Client: The target is the iron-sulfur cluster insertion protein ErpA, or one domain of it. The site mixes exposed strand edges and greasy side chains with a rim of both charges and a loose tail. How can a 79-residue minibinder satisfy all of that at once?

Consultant: It has to pair backbone with backbone, bury oily surface against oily surface, and still give the polar rim suitable partners. One caution: the structures are computed models, and every verdict on binding comes from a predicted interface score, not a measurement.

Client: These are the sequences.
Target, ErpA: MNVVFTESAANQAKVILAGEGDDKLNVRCFIQGGGCSGFQYGFTLDSIKEDDWIFETNGAKLLIDPMSGVYFKDATIDYVNDPLKGSMFIINNPNAKSTCGCGSSAAF
Starting binder: DRALRELQRLLARLGVFLVAARDPGGPTPAMLFSRKRIPSEEEFERILELMRRVGFSEEELRAIRRNYERRVREYEARR

Modelled complex:
Amino acid sequence: MNVVFTESAANQAKVILAGEGDDKLNVRCFIQGGGCSGFQYGFTLDSIKEDDWIFETNGAKLLIDPMSGVYFKDATIDYVNDPLKGSMFIINNPNAKSTCGCGSSAAF
Amino acid sequence: DRALRELQRLLARLGVFLVAARDPGGPTPAMLFSRKRIPSEEEFERILELMRRVGFSEEELRAIRRNYERRVREYEARR
Repeated sequence: MNVVFTESAANQAKVILAGEGDDKLNVRCFIQGGGCSGFQYGFTLDSIKEDDWIFETNGAKLLIDPMSGVYFKDATIDYVNDPLKGSMFIINNPNAKSTCGCGSSAAF
Repeated sequence: DRALRELQRLLARLGVFLVAARDPGGPTPAMLFSRKRIPSEEEFERILELMRRVGFSEEELRAIRRNYERRVREYEARR
């Protein structure tokens, strides 16, 4: 499974984690919800778990649980400055294109 | 823009980050925050007001509110 955790996203994750003061935490991405177009990306800070996929860039780790990993195959997690809406994490997920028929009908 | 800078400063101070998807029909926008630093309802409402001033649609704001409320319930339900 390939996930691109860009340098921009990793650097911003370091900023977040530095503010936490708990060196056991890393950024975790996951998919939550169900039904047509009803699911949501979830993001939290969490400690590493035994079965996690770990993607490391510039010393920052992105954690993805194995169930969510199916949905993140070949996705890019980036951090960009949107001139209209400001800086935010952006997910470019090719699997979402294949899941948009019923939202929950894709190969979860 | 001053609203944009205020939004970014507030998010950074609270440890909250916005996440969006670029795919059509994909997941709605969400917030990233720690269970140790759950924004209060007052802090959350201020975030929404700044997001409105920056140009987020009412549909996006409703989605963010649902995401926040669901996440808060989930975090509080953990024993």

Client: Take P29W/A30G, in the binder's second strand. P29 has no steady target contact and A30 only grazes the target's Y41. Is this mutant a weaker or stronger partner?

Consultant: Much stronger, by the prediction, so both replacements carry forward. W29 now lies against the target's K85 and M88, while G30 touches nothing steadily. The broad tryptophan probably covers surface that proline leaves open, but the pair is not separated.

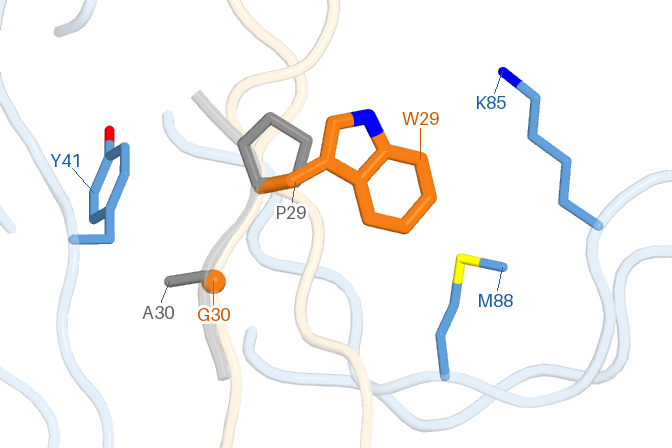
P29W/A30G near the target's Y41, K85 and M88, with old side chains gray, new ones orange and target residues blue. The close-ups each come from a single predicted structure, whose polar contacts are dashed; the discussion ignores those that don't recur across predictions.

Client: Next, A21V. A21 sits in the first strand and packs against the target's Y41. Good or bad for binding?

Consultant: Good, the model predicts, and V21 joins the running best. It keeps Y41 and adds the target's I91 and F108. The likely reason is size: valine offers more greasy surface than alanine to an oily patch.

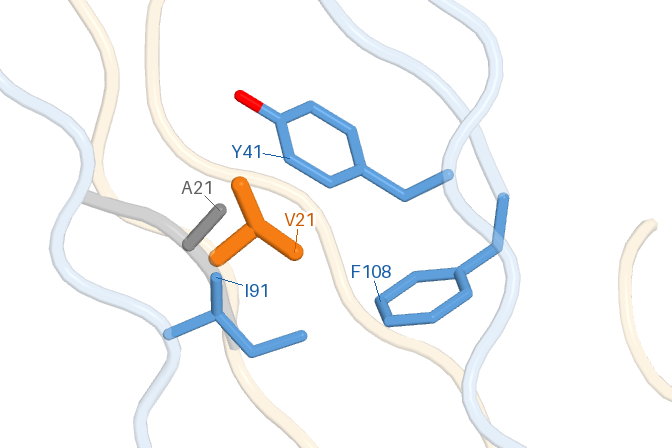
A21V beside the target's Y41, I91 and F108.

Client: R70Y is in the third helix. R70 packs on the target's Q40 and hydrogen-bonds to the backbone of F108. Is predicted binding increased, decreased or unchanged?

Consultant: Decreased, so R70 stays. Y70 packs on the target's Q32 and F108 and hydrogen-bonds to Q32, but the bond to F108's backbone goes, and the binder's V19 and V21 also lose F108. The new contacts apparently don't repay the lost ones.

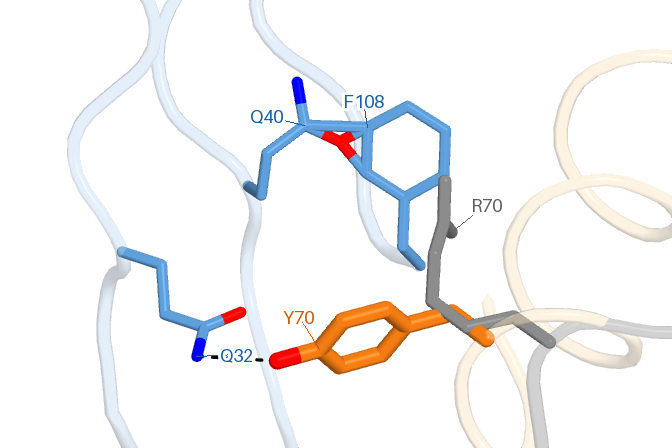
R70Y with the target's Q32, Q40 and F108.

Client: Now D23K/L32N. D23, in the loop after strand one, hydrogen-bonds to the target's Y41 and packs on Y41 and N93. L32, in strand two, packs on F43, T44 and L45. An improvement or a regression over the running best?

Consultant: A large regression, as predicted; neither replacement is kept. K23 makes only glancing contact with the target's N93, A96, S104 and S105. N32 keeps F43, bonding to its backbone, but loses T44 and L45. Swapping leucine for a polar side chain in a greasy patch may contribute, though the pair hides each share.

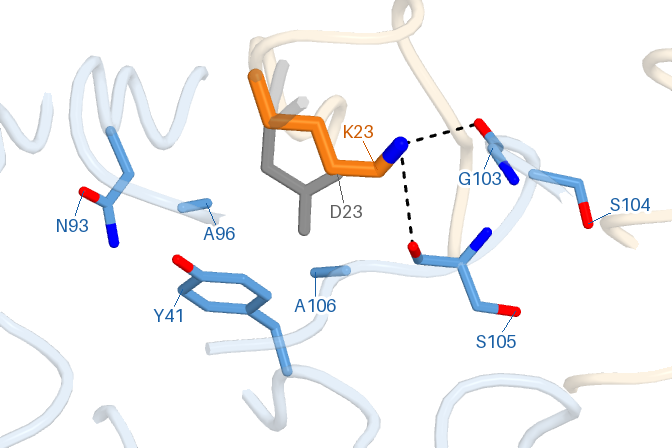
D23K near the target's Y41, N93, A96 and the stretch from G103 to A106.

Client: V21R/D23E changes two neighbors. V21 packs on the target's Y41, I91 and F108; D23 has the Y41 and N93 contacts just described. Weaker or stronger?

Consultant: Much weaker, it is predicted, and the running best stands. R21 holds only Y41, while E23 packs on Y41 and A96 without the hydrogen bond. A charged arginine probably suits the oily I91 and F108 poorly, but E23 may share the blame.

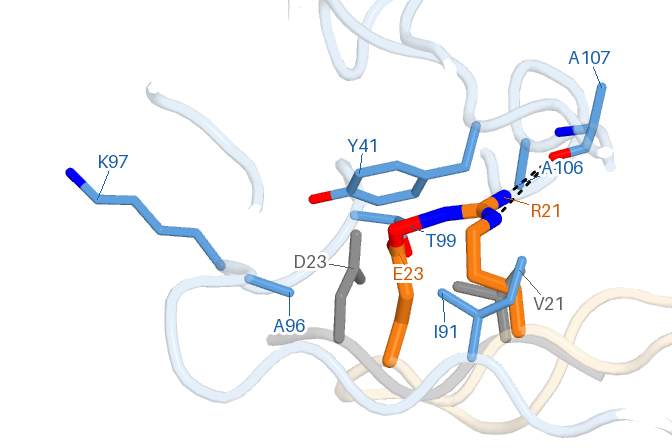
V21R/D23E around the target's Y41, I91, A96 and A107.

Client: Consider N67D, in the third helix, where N67 packs on the target's F108. Good or bad for binding?

Consultant: Bad, according to the prediction, so N67 remains. D67 merely grazes the target's Y41, and the binder's V19 and V21 lose their hold on F108 too. A negative charge is probably less at ease than a neutral amide beside that aromatic ring.

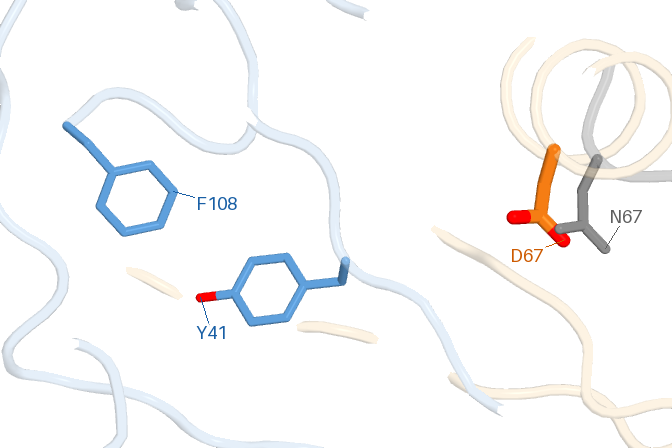
N67D with the target's Y41 and F108.

Client: F17Q is at the start of strand one. F17 packs on the target's I16 and F89. How does the replacement change predicted binding: up, down or not at all?

Consultant: Up, and Q17 enters the running best. It still packs on I16 and F89, and it adds a hydrogen bond to the target's Q12. The binder's R35 also gains contacts with E20, L25 and L45. A neutral polar side chain seems to suit this mixed spot.

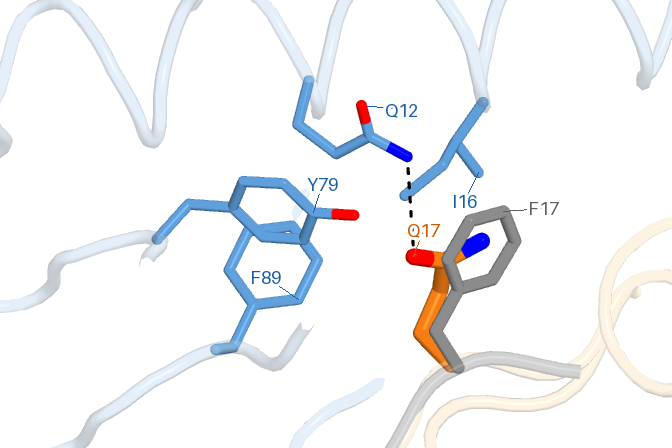
F17Q facing the target's Q12, I16, Y79 and F89.

Client: Q8E lies in the first helix, where Q8 only brushes the target's K85, G86 and S87. Is that mutant an improvement or a regression?

Consultant: Neither; it is predicted to perform on par, and Q8 is retained. E8 packs on G86 and hydrogen-bonds to S87, through both side chain and backbone. The contacts don't explain why those additions bring no gain.

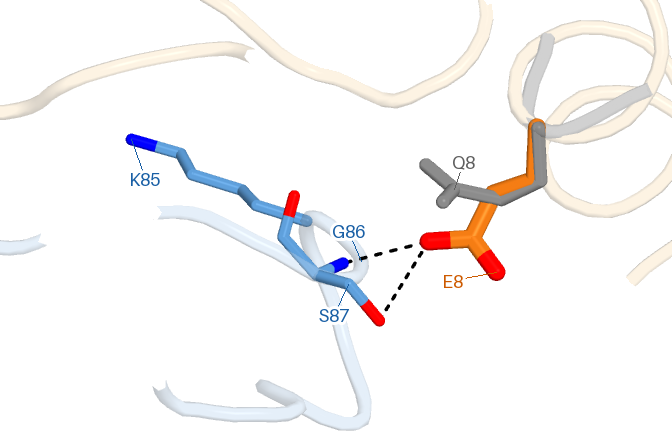
Q8E by the target's K85, G86 and S87.

Client: Back to position 17 with Q17R. Q17 now bonds to the target's Q12 and packs on I16 and F89. Is the arginine version a weaker or stronger partner?

Consultant: Weaker, the model suggests, so Q17 holds its place. R17 keeps I16 and F89 but drops the bond to Q12, and the binder's R35 loses its contacts with E20, L25 and L45. A positive charge here probably costs more than it returns.

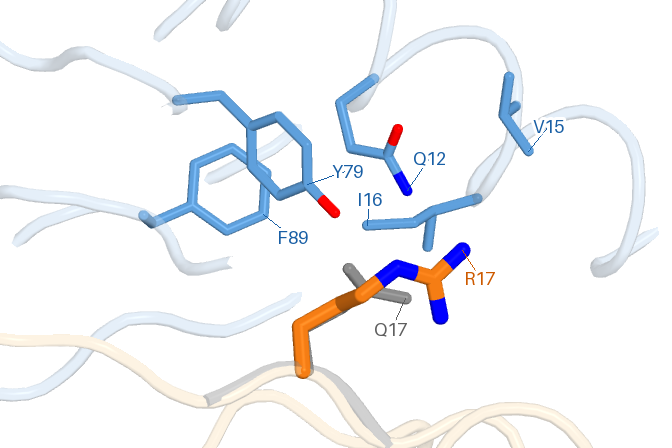
Q17R near the target's Q12, V15, I16, Y79 and F89.

Client: L32M tests strand two alone. L32 packs on the target's F43, T44 and L45. Good or bad?

Consultant: Neither good nor bad, by the prediction; L32 stays. M32 packs on I16, F43 and L45, giving up T44. One flexible greasy side chain appears to stand in for another.

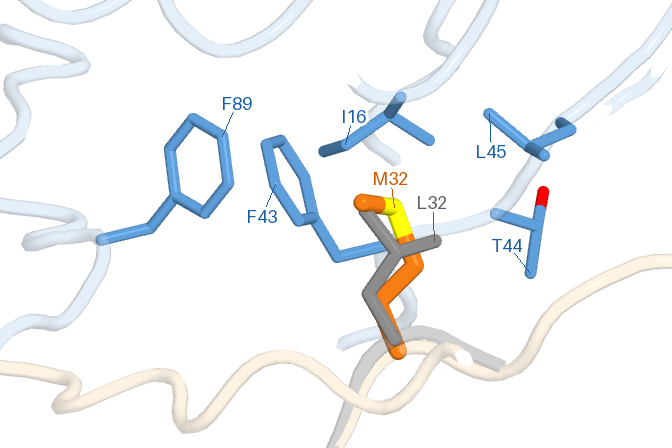
L32M with the target's I16, F43, T44, L45 and F89.

Client: Q8D puts a shorter acid in helix one, where Q8 grazes K85, G86 and S87 of the target. Increased, decreased or unchanged?

Consultant: Unchanged, as far as the prediction can tell, and Q8 is kept. D8 just reaches G86 and S87. With so little contact before or after, a small effect is unsurprising.

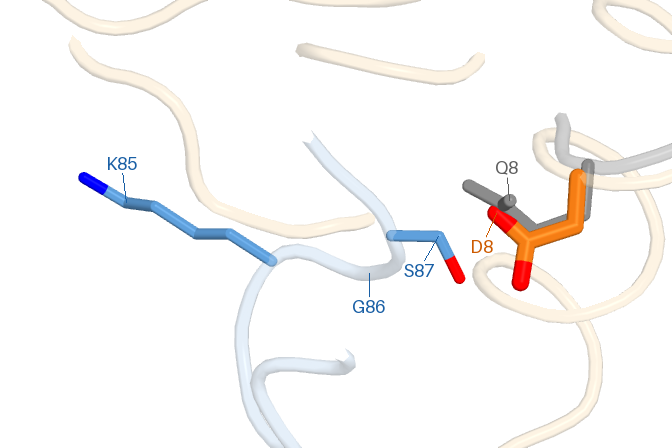
Q8D beside the target's K85, G86 and S87.

Client: L4F/L32T joins helix one to strand two. L4 packs on the target's K85 and G86, L32 on F43, T44 and L45. Improvement or regression over the running best?

Consultant: A steep regression in predicted binding; both leucines stay. F4 keeps its contacts and adds L84. T32 bonds to F43's backbone but no longer packs on T44 or L45. The smaller, more polar threonine is a plausible culprit, though F4 is not cleared.

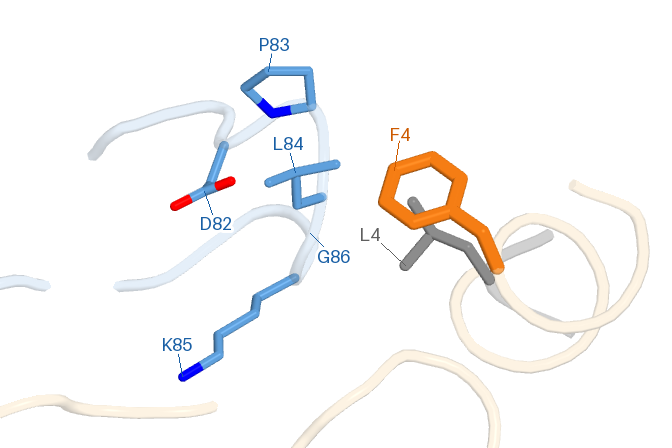
L4F near the target's D82, P83, L84, K85 and G86.

Client: For F33H/E60L, F33 in strand two grazes the target's L45, and E60 in helix three forms a salt bridge with K85. Weaker or stronger?

Consultant: Far weaker, on the model's estimate, so neither is adopted. H33 packs on the target's T44, but L60 has no steady contact. Losing the charge pairing with K85 is a likely cost, with H33's share unknown.

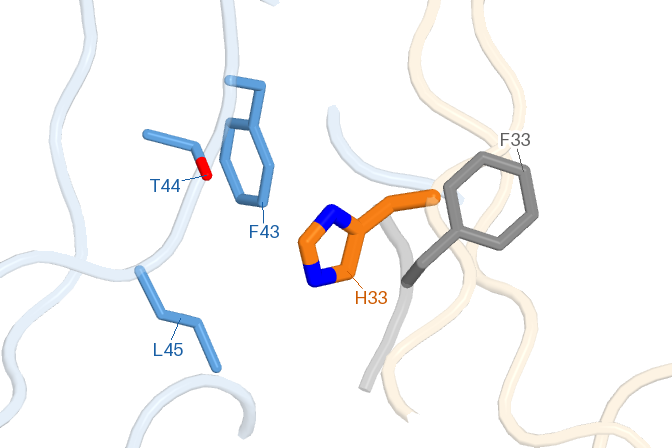
F33H by the target's F43, T44 and L45.

Client: V19Y/T28I alters both strands. V19 packs on the target's F43, F89, I91 and F108; T28 packs on A106 and A107. Good or bad for binding?

Consultant: Bad, the prediction says, and the running best is unchanged. Y19 gains G42 and a bond to Y41's backbone but loses F108. I28 moves to T99 and S104, and the whole pose shifts. Tyrosine's bulk may force that shift, but the pair leaves it open.

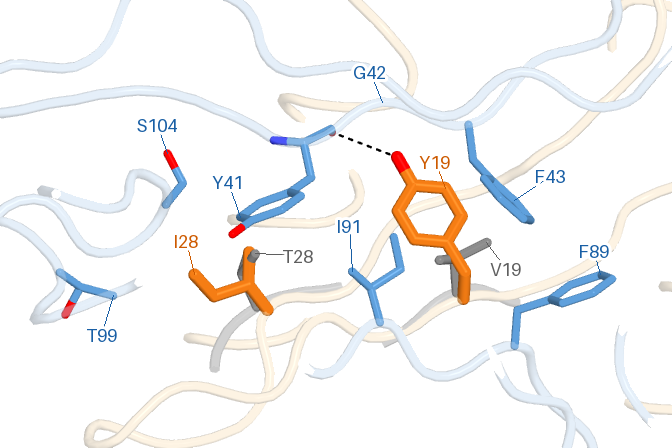
V19Y/T28I around the target's Y41, G42, F43, F89, I91, T99 and S104.

Client: R22K sits in strand one, where R22 packs on the target's I90 and pairs backbone to backbone with I91 and N93. How is predicted binding classified?

Consultant: Unchanged, so R22 remains. K22 keeps both backbone pairings and packs on N92 instead of I90. Since the positive charge is preserved too, the swap is a mild one.

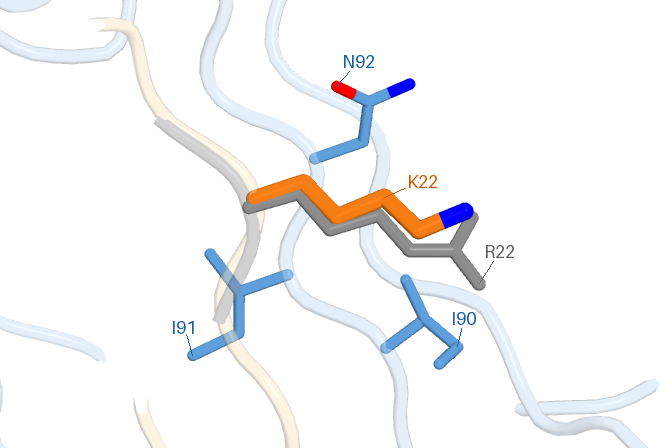
R22K with the target's I90, I91 and N92.

Client: T28Q/K36I is next. T28 packs on the target's A106 and A107. K36, in a loop, packs on E20 and hydrogen-bonds to G19's backbone. An improvement or a regression?

Consultant: A regression, and a large one in the prediction; T28 and K36 stay. Q28 packs on S105 and A106 and bonds to A106's backbone, while I36 only skims E20. Isoleucine cannot offer the acidic E20 a charge, which may matter, but Q28 is not ruled out.

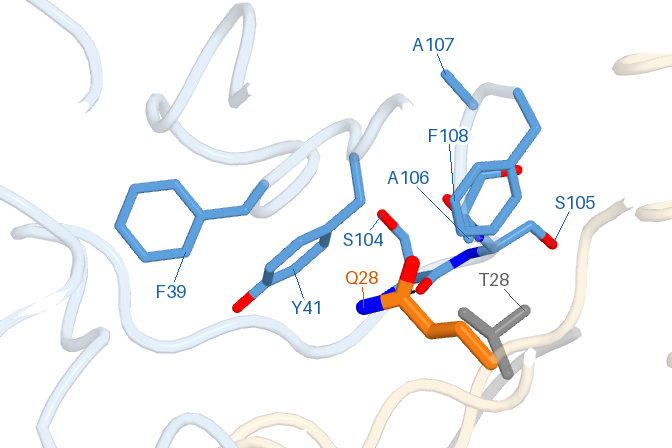
T28Q among the target's F39, Y41 and the tail from S104 to F108.

Client: R22E/F56I pairs a charge reversal in strand one with a loop change. R22 packs on I90 and pairs with the backbone of I91 and N93; F56 packs on the target's K85. Weaker or stronger?

Consultant: Much weaker, by the computed ranking, so both originals stay. E22 keeps the backbone pairings but loses I90, and I56 has no steady contact. Losing the aromatic ring over K85 is one plausible cost; the charge reversal is another.

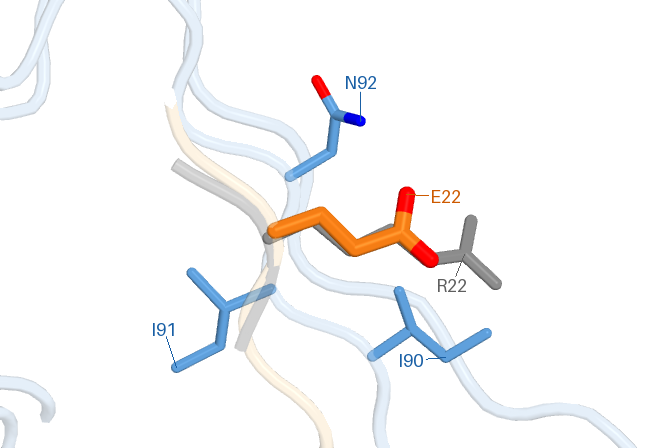
R22E next to the target's I90, I91 and N92.

Client: And R35A, in the loop after strand two? R35 packs on the target's L25 and L45, bonds to L45's backbone, and uses its own backbone to bond to E20. Good or bad?

Consultant: Neither, the model predicts, and R35 is retained. A35 keeps only the backbone bond to E20. The long side chain therefore looks dispensable, despite its many contacts.

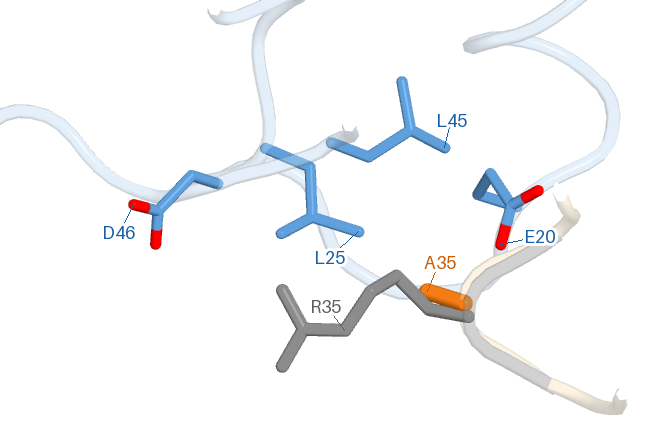
R35A near the target's E20, L25, L45 and D46.

Client: Which design is the overall best, then?

Consultant: The one carrying P29W/A30G, A21V and F17Q, predicted to bind far better than the start.
Final binder: DRALRELQRLLARLGVQLVAVRDPGGPTWGMLFSRKRIPSEEEFERILELMRRVGFSEEELRAIRRNYERRVREYEARR

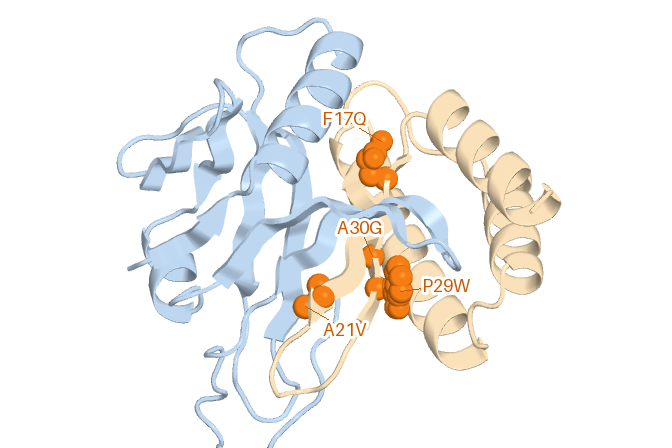
The whole complex, with the target pale blue, the binder pale orange, and the side chains that differ from the start as orange spheres.

Client: What does this target want from a binder?

Consultant: The predictions favor a first strand that pairs with the backbone of the target's F89, I91 and N93 and turns compact, greasy side chains toward F43, Y41, I91 and F108. Valine beats alanine at 21. At 17, a neutral polar glutamine that reaches Q12 is preferred to phenylalanine or arginine.

In strand two, position 32 favors a flexible greasy side chain, leucine or methionine; asparagine and threonine appear only in losing pairs. Tryptophan at 29, tested together with G30, is favored over K85 and M88.

Around the rim, N67 and R70 are each preferred to the one alternative tried. Keeping E60 and F56 near K85, K36 near E20, and D23 near Y41 is sensible but less certain, because those positions change only in pairs. Positions 8 and 35 look tolerant, and 22 accepts lysine.

The things to avoid are an added acid beside F108 and, more tentatively, charge at 21 or bulk at 19. A new contact alone is no promise of tighter predicted binding: Y70 and E8 both gain hydrogen bonds without improving on the running best.